Side-chain swaps in a minibinder against a DUF4258 protein

The surface covered by the binder was a stretch of beta sheet with an exposed tryptophan and valines, bordered by helical and loop residues and studded with arginines, lysines and glutamates. It belonged to a DUF4258 domain-containing protein from Burkholderiaceae. All structures and changes in binding described here were computed, with nothing measured at the bench.

The target sequence: MATSKRTYPRPVGSIFVWSDTQASRWIRSSVVNKQAQLVFVEHAKERSTERKISQDEAHECICCGTTSNWEKGTNPESMRLKFSKTSRTEIIEVVVSLLDEDPSIYVVTMWARKPRGGR

The starting binder, 83 residues long: MEELYKNKELLKELMKKAAKEGYKIEDIDPYFFVHGGYLDSYIEELPEGVKELKKILEKDPKSEEVKKLFEELRKEVEKELNQ

The two are predicted to dock like this:
């Protein structure tokens, strides 16, 4: 599954009618195959530096993490999706945003958190 | 007005909930709540408060007033969680 080089076509219709599965599949395929530009907005760049989460780690989180919260973004014309991936002791979470007529995938914020209870 | 006061206490409560879930206090900022979507997780439970907070934080998340409020609340939350 993760080794597939196949691209997934952009789902039919507006992003507002996509399912979370359609969105996650398309975002990952686009990022893994470099078919869409992954753009870190200014705040996300600041967070990357302050939180010591490299853009490579954020990229890996998008490519390999689990997804949640496919929902309208702050911009009412956008949708957003959260990717979460466990590293050694922390869970990296990255939030991306999409716009219907913009092929770019925007990283709008990110953080690291401790797993509940730890192991 | 009372809106400002109620928004502060609700915001503090949500910051404490996020901290208990493992989020770092310094990461719990306006972008975490709005662009990160944390407020939307509570829209069904606390619809009026959450809607008002979203409006306030979306308008100017980098304003000095918002920055000062978040700095104050982080200190309060750290104290209350370190009991």

In the starting model, the loop after the binder's first helix laid Y23 and D27 against target W111, joined by F32 from the second helix. Binder K24, D27, D29 and D40 formed salt bridges with the target. Each mutant was made from the best design so far, called the parent, and compared with it.

Mutant 1. E9P left computed binding about level, and the parent stayed. This position in the binder's first helix made no lasting contact with the target as either glutamate or proline. Proline usually strains a helix, but no cost to the interface showed here.

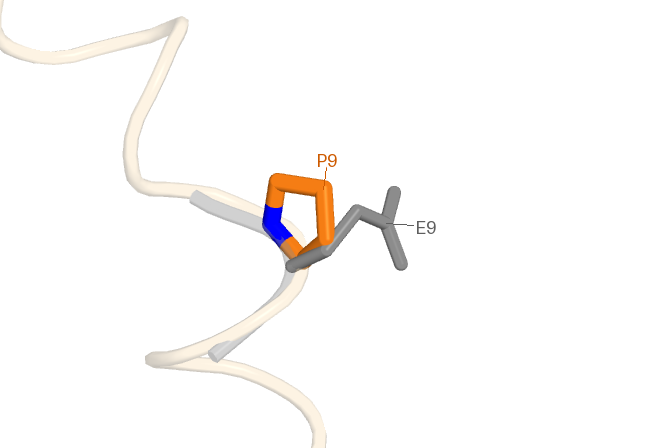
Binder swap E9P, with no target residue near enough to draw; close-ups show the old side chain in gray, the new one in orange and any target residues in blue. These views use one predicted model apiece and draw its polar contacts as dashes; the text goes by what most predictions agree on, which may be fewer bonds.

Mutant 2. With D27E, V34F, H35D and G37D together, computed binding went down. In the parent, binder D27 had paired with target R51, while binder V34 and H35 rested on target T74. The mutant could not be placed reliably on the target, so its contacts were unknown and no single swap could be blamed.

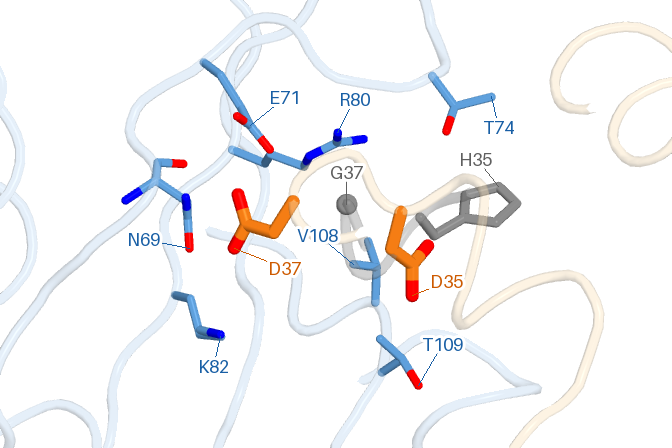
Binder swaps H35D and G37D, laid onto the parent's pose near target E71, T74, R80 and V108.

Mutant 3. P61L made no real difference to computed binding and was not kept. Neither side chain at this binder loop position held on to the target. Elsewhere, binder H35 picked up a hydrogen bond to target T74, with no evident benefit.

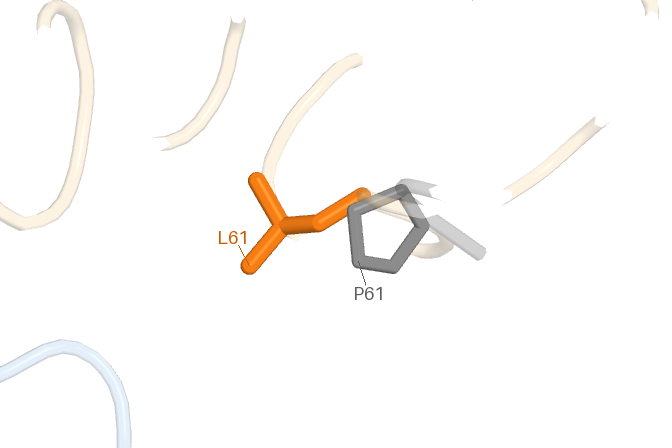
Binder swap P61L, with no target residue close enough to show.

Mutant 4. Combining Y23G, K24M, V34T and G36T sent computed binding far down, and the binder's position became uncertain. Glycine removed the ring that had lain against target W111 and R113 and the hydroxyl bonded to target E93. Methionine could not preserve the salt bridge from binder K24 to target E90. Either loss might have mattered, as might the new threonines.

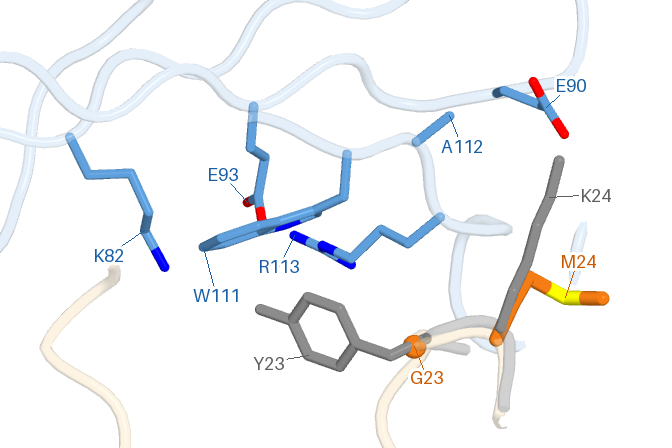
Binder swaps Y23G and K24M, superimposed on the parent's pose beside target E90, E93, W111 and R113.

Mutant 5. G36Q alone brought computed binding down. The glycine, in the loop after the binder's second helix, had just grazed target V95, T109 and W111; with glutamine, no dependable arrangement emerged. Perhaps there was little room for a side chain against the sheet, or the loop needed a backbone shape that glycine adopts easily.

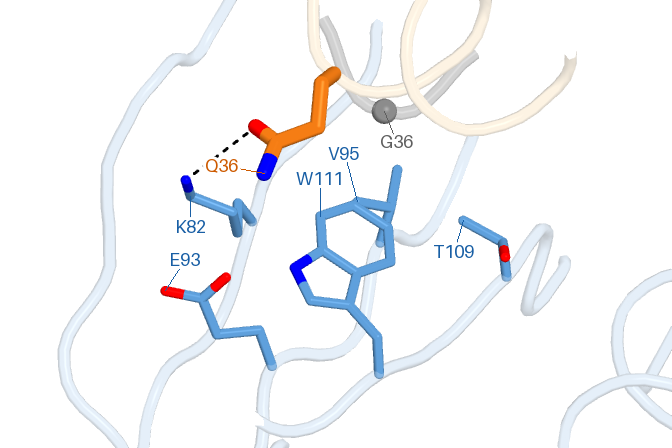
Binder swap G36Q, with target V95, T109 and W111.

Mutant 6. With N7H, computed binding went up, and this mutant became the parent. Neither asparagine nor histidine at this site in the binder's first helix touched the target consistently, so the contacts did not explain the gain.

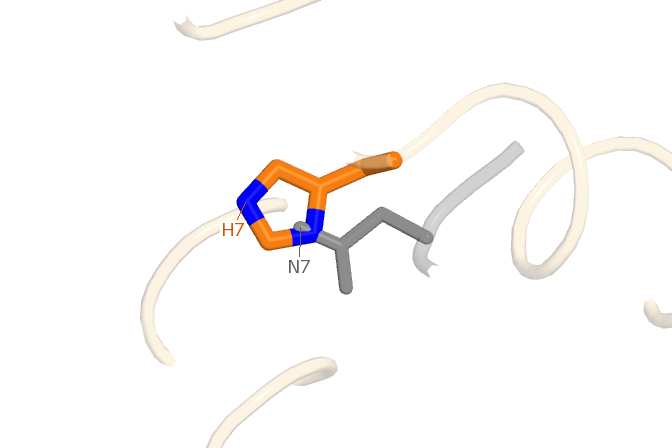
Binder swap N7H, with no target residue within drawing range.

Mutant 7. G22E, D27S, F32M and H35G took computed binding a long way down. Binder D27 and F32 had both leaned on target W111, with D27 also pairing with target R51. Serine lacked that charge and methionine lacked the aromatic ring. These were plausible causes, but the swaps came together and the modelled complex was too uncertain to separate them.

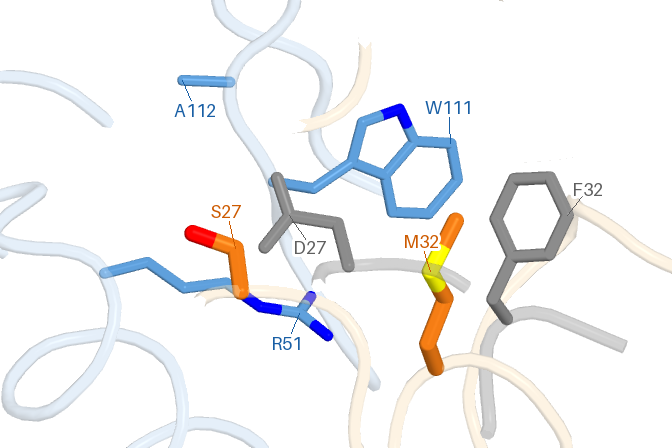
Binder swaps D27S and F32M, beside target R51, W111 and A112.

Mutant 8. After G36W, G37E, D40W and K62A, computed binding fell steeply, leaving no trustworthy placement. Large side chains replaced binder glycines that had lain close to the target's sheet, which could have crowded it. The swaps also removed the charges behind the salt bridges from binder D40 to target R80 and from binder K62 to target E46.

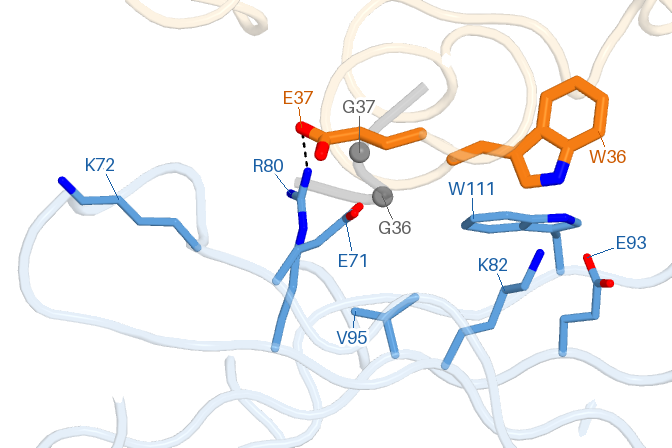
Binder swaps G36W and G37E, among target E71, R80, K82, V95 and W111.

Mutant 9. Y23G by itself drove computed binding far down. In the parent, this loop tyrosine had rested against target W111 and R113, and without it the binder found no well-defined seat. An aromatic ring offers a broad face to both tryptophan and arginine, and losing that face probably mattered, although glycine could also have loosened the loop.

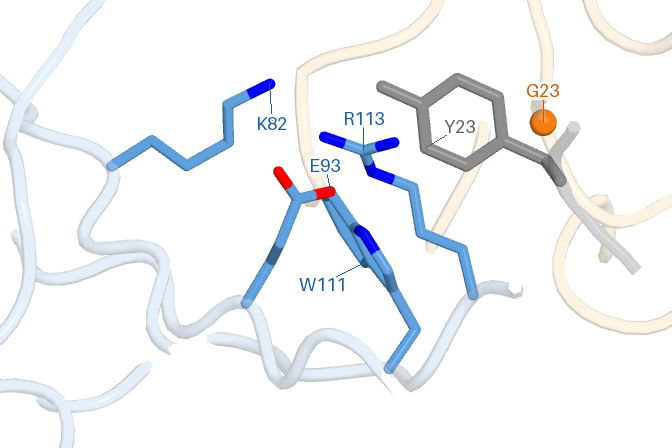
Binder swap Y23G, laid onto the parent's pose with target K82, E93, W111 and R113.

Mutant 10. Under Y23Q, computed binding again went sharply down, and the complex could not be modelled with confidence. Glutamine could form hydrogen bonds and lacked glycine's extra backbone freedom, yet it did not stand in for tyrosine. Together, the swaps at binder position 23 suggested that the ring against target W111 and R113 was what counted.

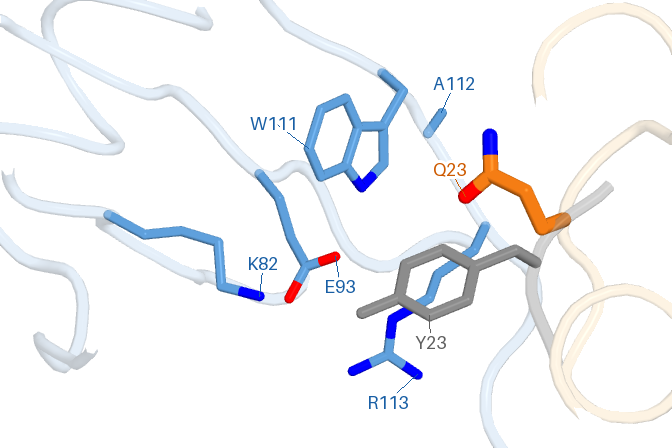
Binder swap Y23Q, near target E93, W111 and R113.

Mutant 11. Y23F, D27W, Y31E and E58M produced a large drop in computed binding. They altered binder residues that had met target W111 (Y23 and D27), H43 (Y31) and T74 (E58), and the new contacts could not be established. Phenylalanine kept a ring at position 23, but in this company its own effect was unreadable.

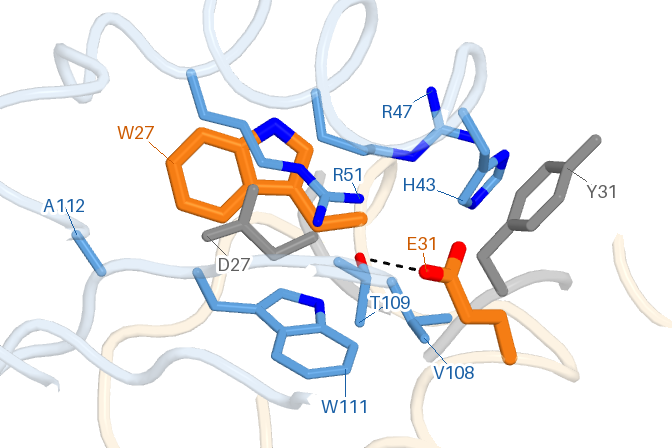
Binder swaps D27W and Y31E, with target H43, R47, R51 and W111.

Mutant 12. D27H sent computed binding far up, making this the new parent. Aspartate in this binder loop had lain against target R51 and W111 and formed a salt bridge with R51. Histidine gave up the bridge but kept the packing, extended it to target A112 and hydrogen-bonded to that residue's backbone. Its own backbone bonded to target R51, and the backbone of binder H35 gained a bond to target R80. A compact ring able both to pack and to hydrogen-bond apparently suited this spot better than a negative charge did.

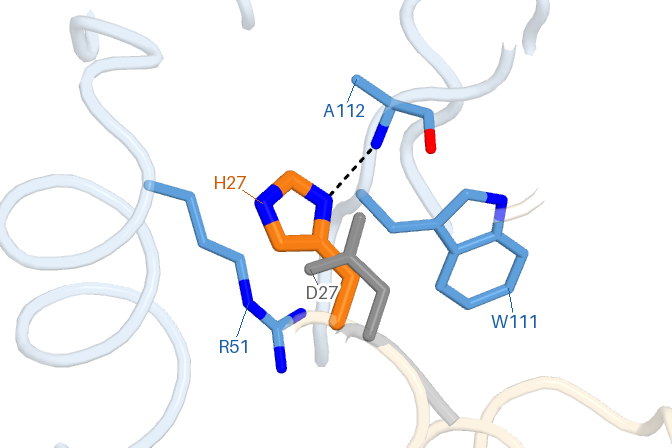
Binder swap D27H, beside target R51, W111 and A112.

Mutant 13. With L14F, L46N, P61L and K62D, computed binding rose, and all four were carried forward. Binder positions 14, in the first helix, and 46 and 61, in loops, had no persistent target contact before or after. Binder K62 had packed against and hydrogen-bonded to target H43, which aspartate only brushed, and the backbone bond from binder H35 to target R80 disappeared. The contacts thus offered no reason for the rise, and no swap could be credited alone.

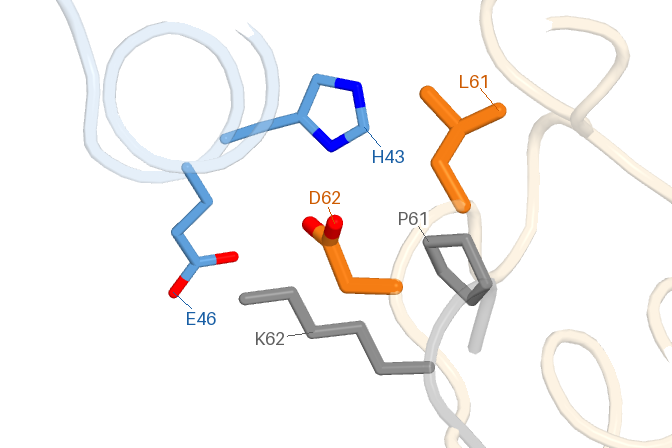
Binder swaps K62D and P61L, with target H43 and E46.

Mutant 14. K24L, F32V, D40A and D62E pulled computed binding far down. Binder L24 lay against target A112 and K114 but had lost lysine's salt bridge to target E90. Binder V32 still reached target W111 with a smaller side chain, while A40 no longer engaged the target. New contacts, from binder E62, Y31 and E58 to target H43, V108 and R80 respectively, did not compensate. The missing bridge and ring were reasonable suspects, though neither was tested alone.

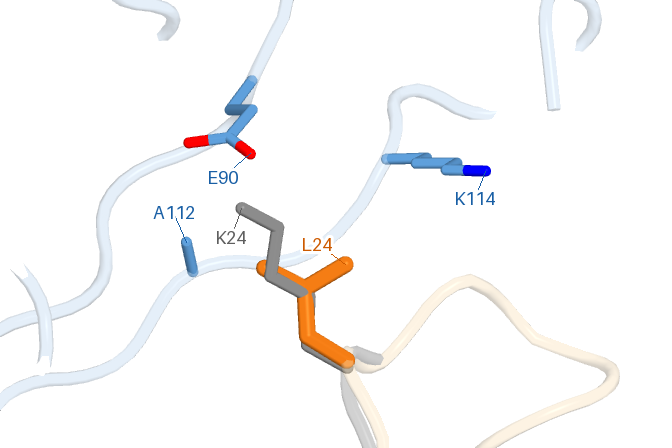
Binder swap K24L, near target E90, A112 and K114.

Mutant 15. E21N moved computed binding down. From the binder's first helix, glutamate had skimmed target K114 and R116, whereas asparagine skimmed only K114. Binder K54 also came near the like-charged target R80. The acid may have supplied a loose attraction to this basic target loop even without a salt bridge.

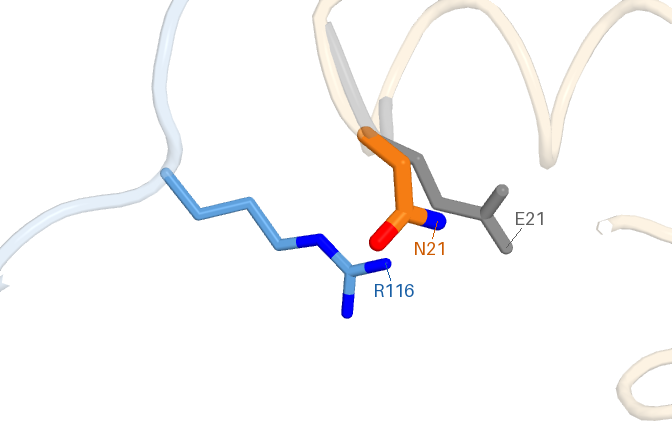
Binder swap E21N, with target R116.

Mutant 16. On swapping E26V, computed binding went down. Both side chains at this binder loop position made only glancing contact with target R51, so the contacts revealed little. Losing a negative charge near that arginine was one possible cause.

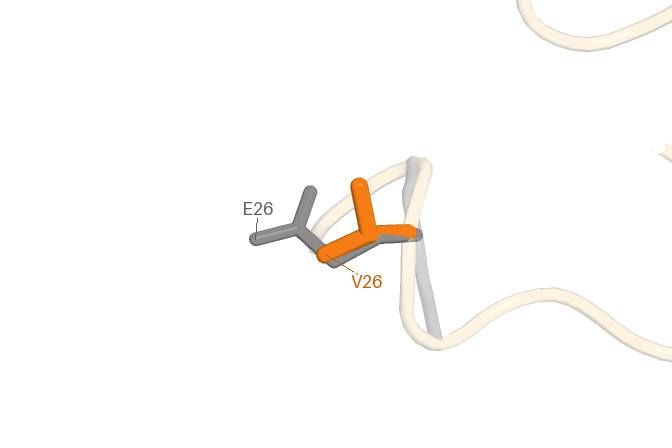
Binder swap E26V, with no target residue near enough to appear.

Mutant 17. D29E lowered computed binding. Either acid in this binder loop formed a salt bridge with target R51, leaving the decline unexplained by contacts. Glutamate's extra length and flexibility may have fitted the loop less well.

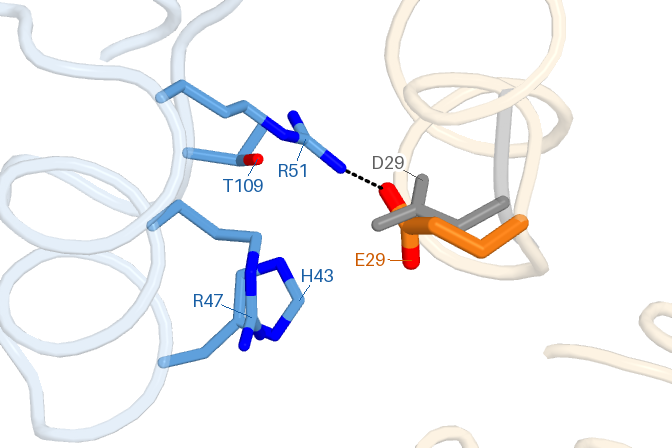
Binder swap D29E, among target H43, R47, R51 and T109.

Mutant 18. D40N turned computed binding downward, so the parent stood. Aspartate in the binder's third helix had sat close to the like-charged target E71. Asparagine removed that apparent repulsion and lightly touched target N69, while binder Y23 regained a hydrogen bond to target E93. These changes looked helpful and did not account for the result; the acid may have been useful near a largely basic surface.

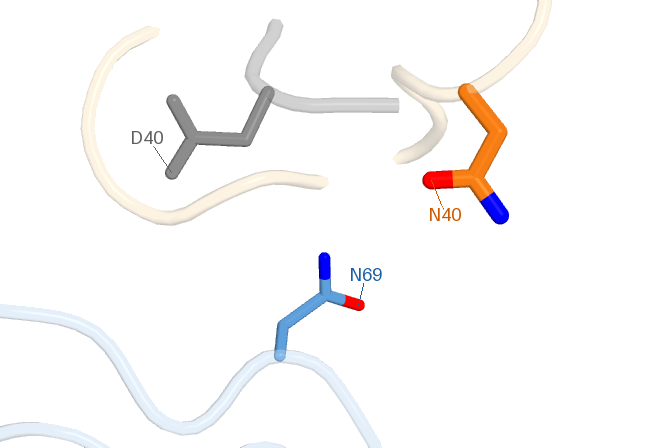
Binder swap D40N beside target N69, with the old binder laid onto the new pose.

The best design overall was mutant 13, which carried N7H, L14F, D27H, L46N, P61L and K62D. Its computed binding was far above that of the starting binder, and its interface was predicted with confidence.

Its sequence: MEELYKHKELLKEFMKKAAKEGYKIEHIDPYFFVHGGYLDSYIEENPEGVKELKKILEKDLDSEEVKKLFEELRKEVEKELNQ

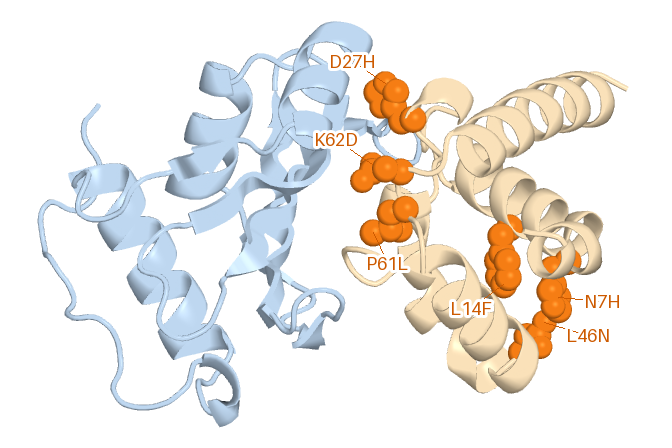
The whole final complex, with the target in pale blue, the binder in pale orange and the side chains that differ from the start as orange spheres.

For this target, the predictions favored a cluster of binder rings around target W111. The clearest evidence was for tyrosine at position 23, which also lay against target R113, and histidine at 27, which combined packing with hydrogen bonds to target R51 and A112. Binder F32 completed the cluster, while Y31 covered target H43 and T109, and H35 covered target R80, V95 and V108. Those last three binder residues were only changed in groups, so their individual needs remained less certain, as did that of binder K24 opposite target E90.

Around this core, the backbone of binder G22 hydrogen-bonded to target K114, that of V34 to target R80, and that of G36 to target E71 and K82. The predictions favored keeping glycine at binder position 36, aspartate at 29 facing target R51, and the acids at binder positions 21, 26 and 40. They argued against removing the ring at 23, adding bulk at 36, lengthening the acid at 29, or neutralizing those outlying acids, even one that sat beside a like charge.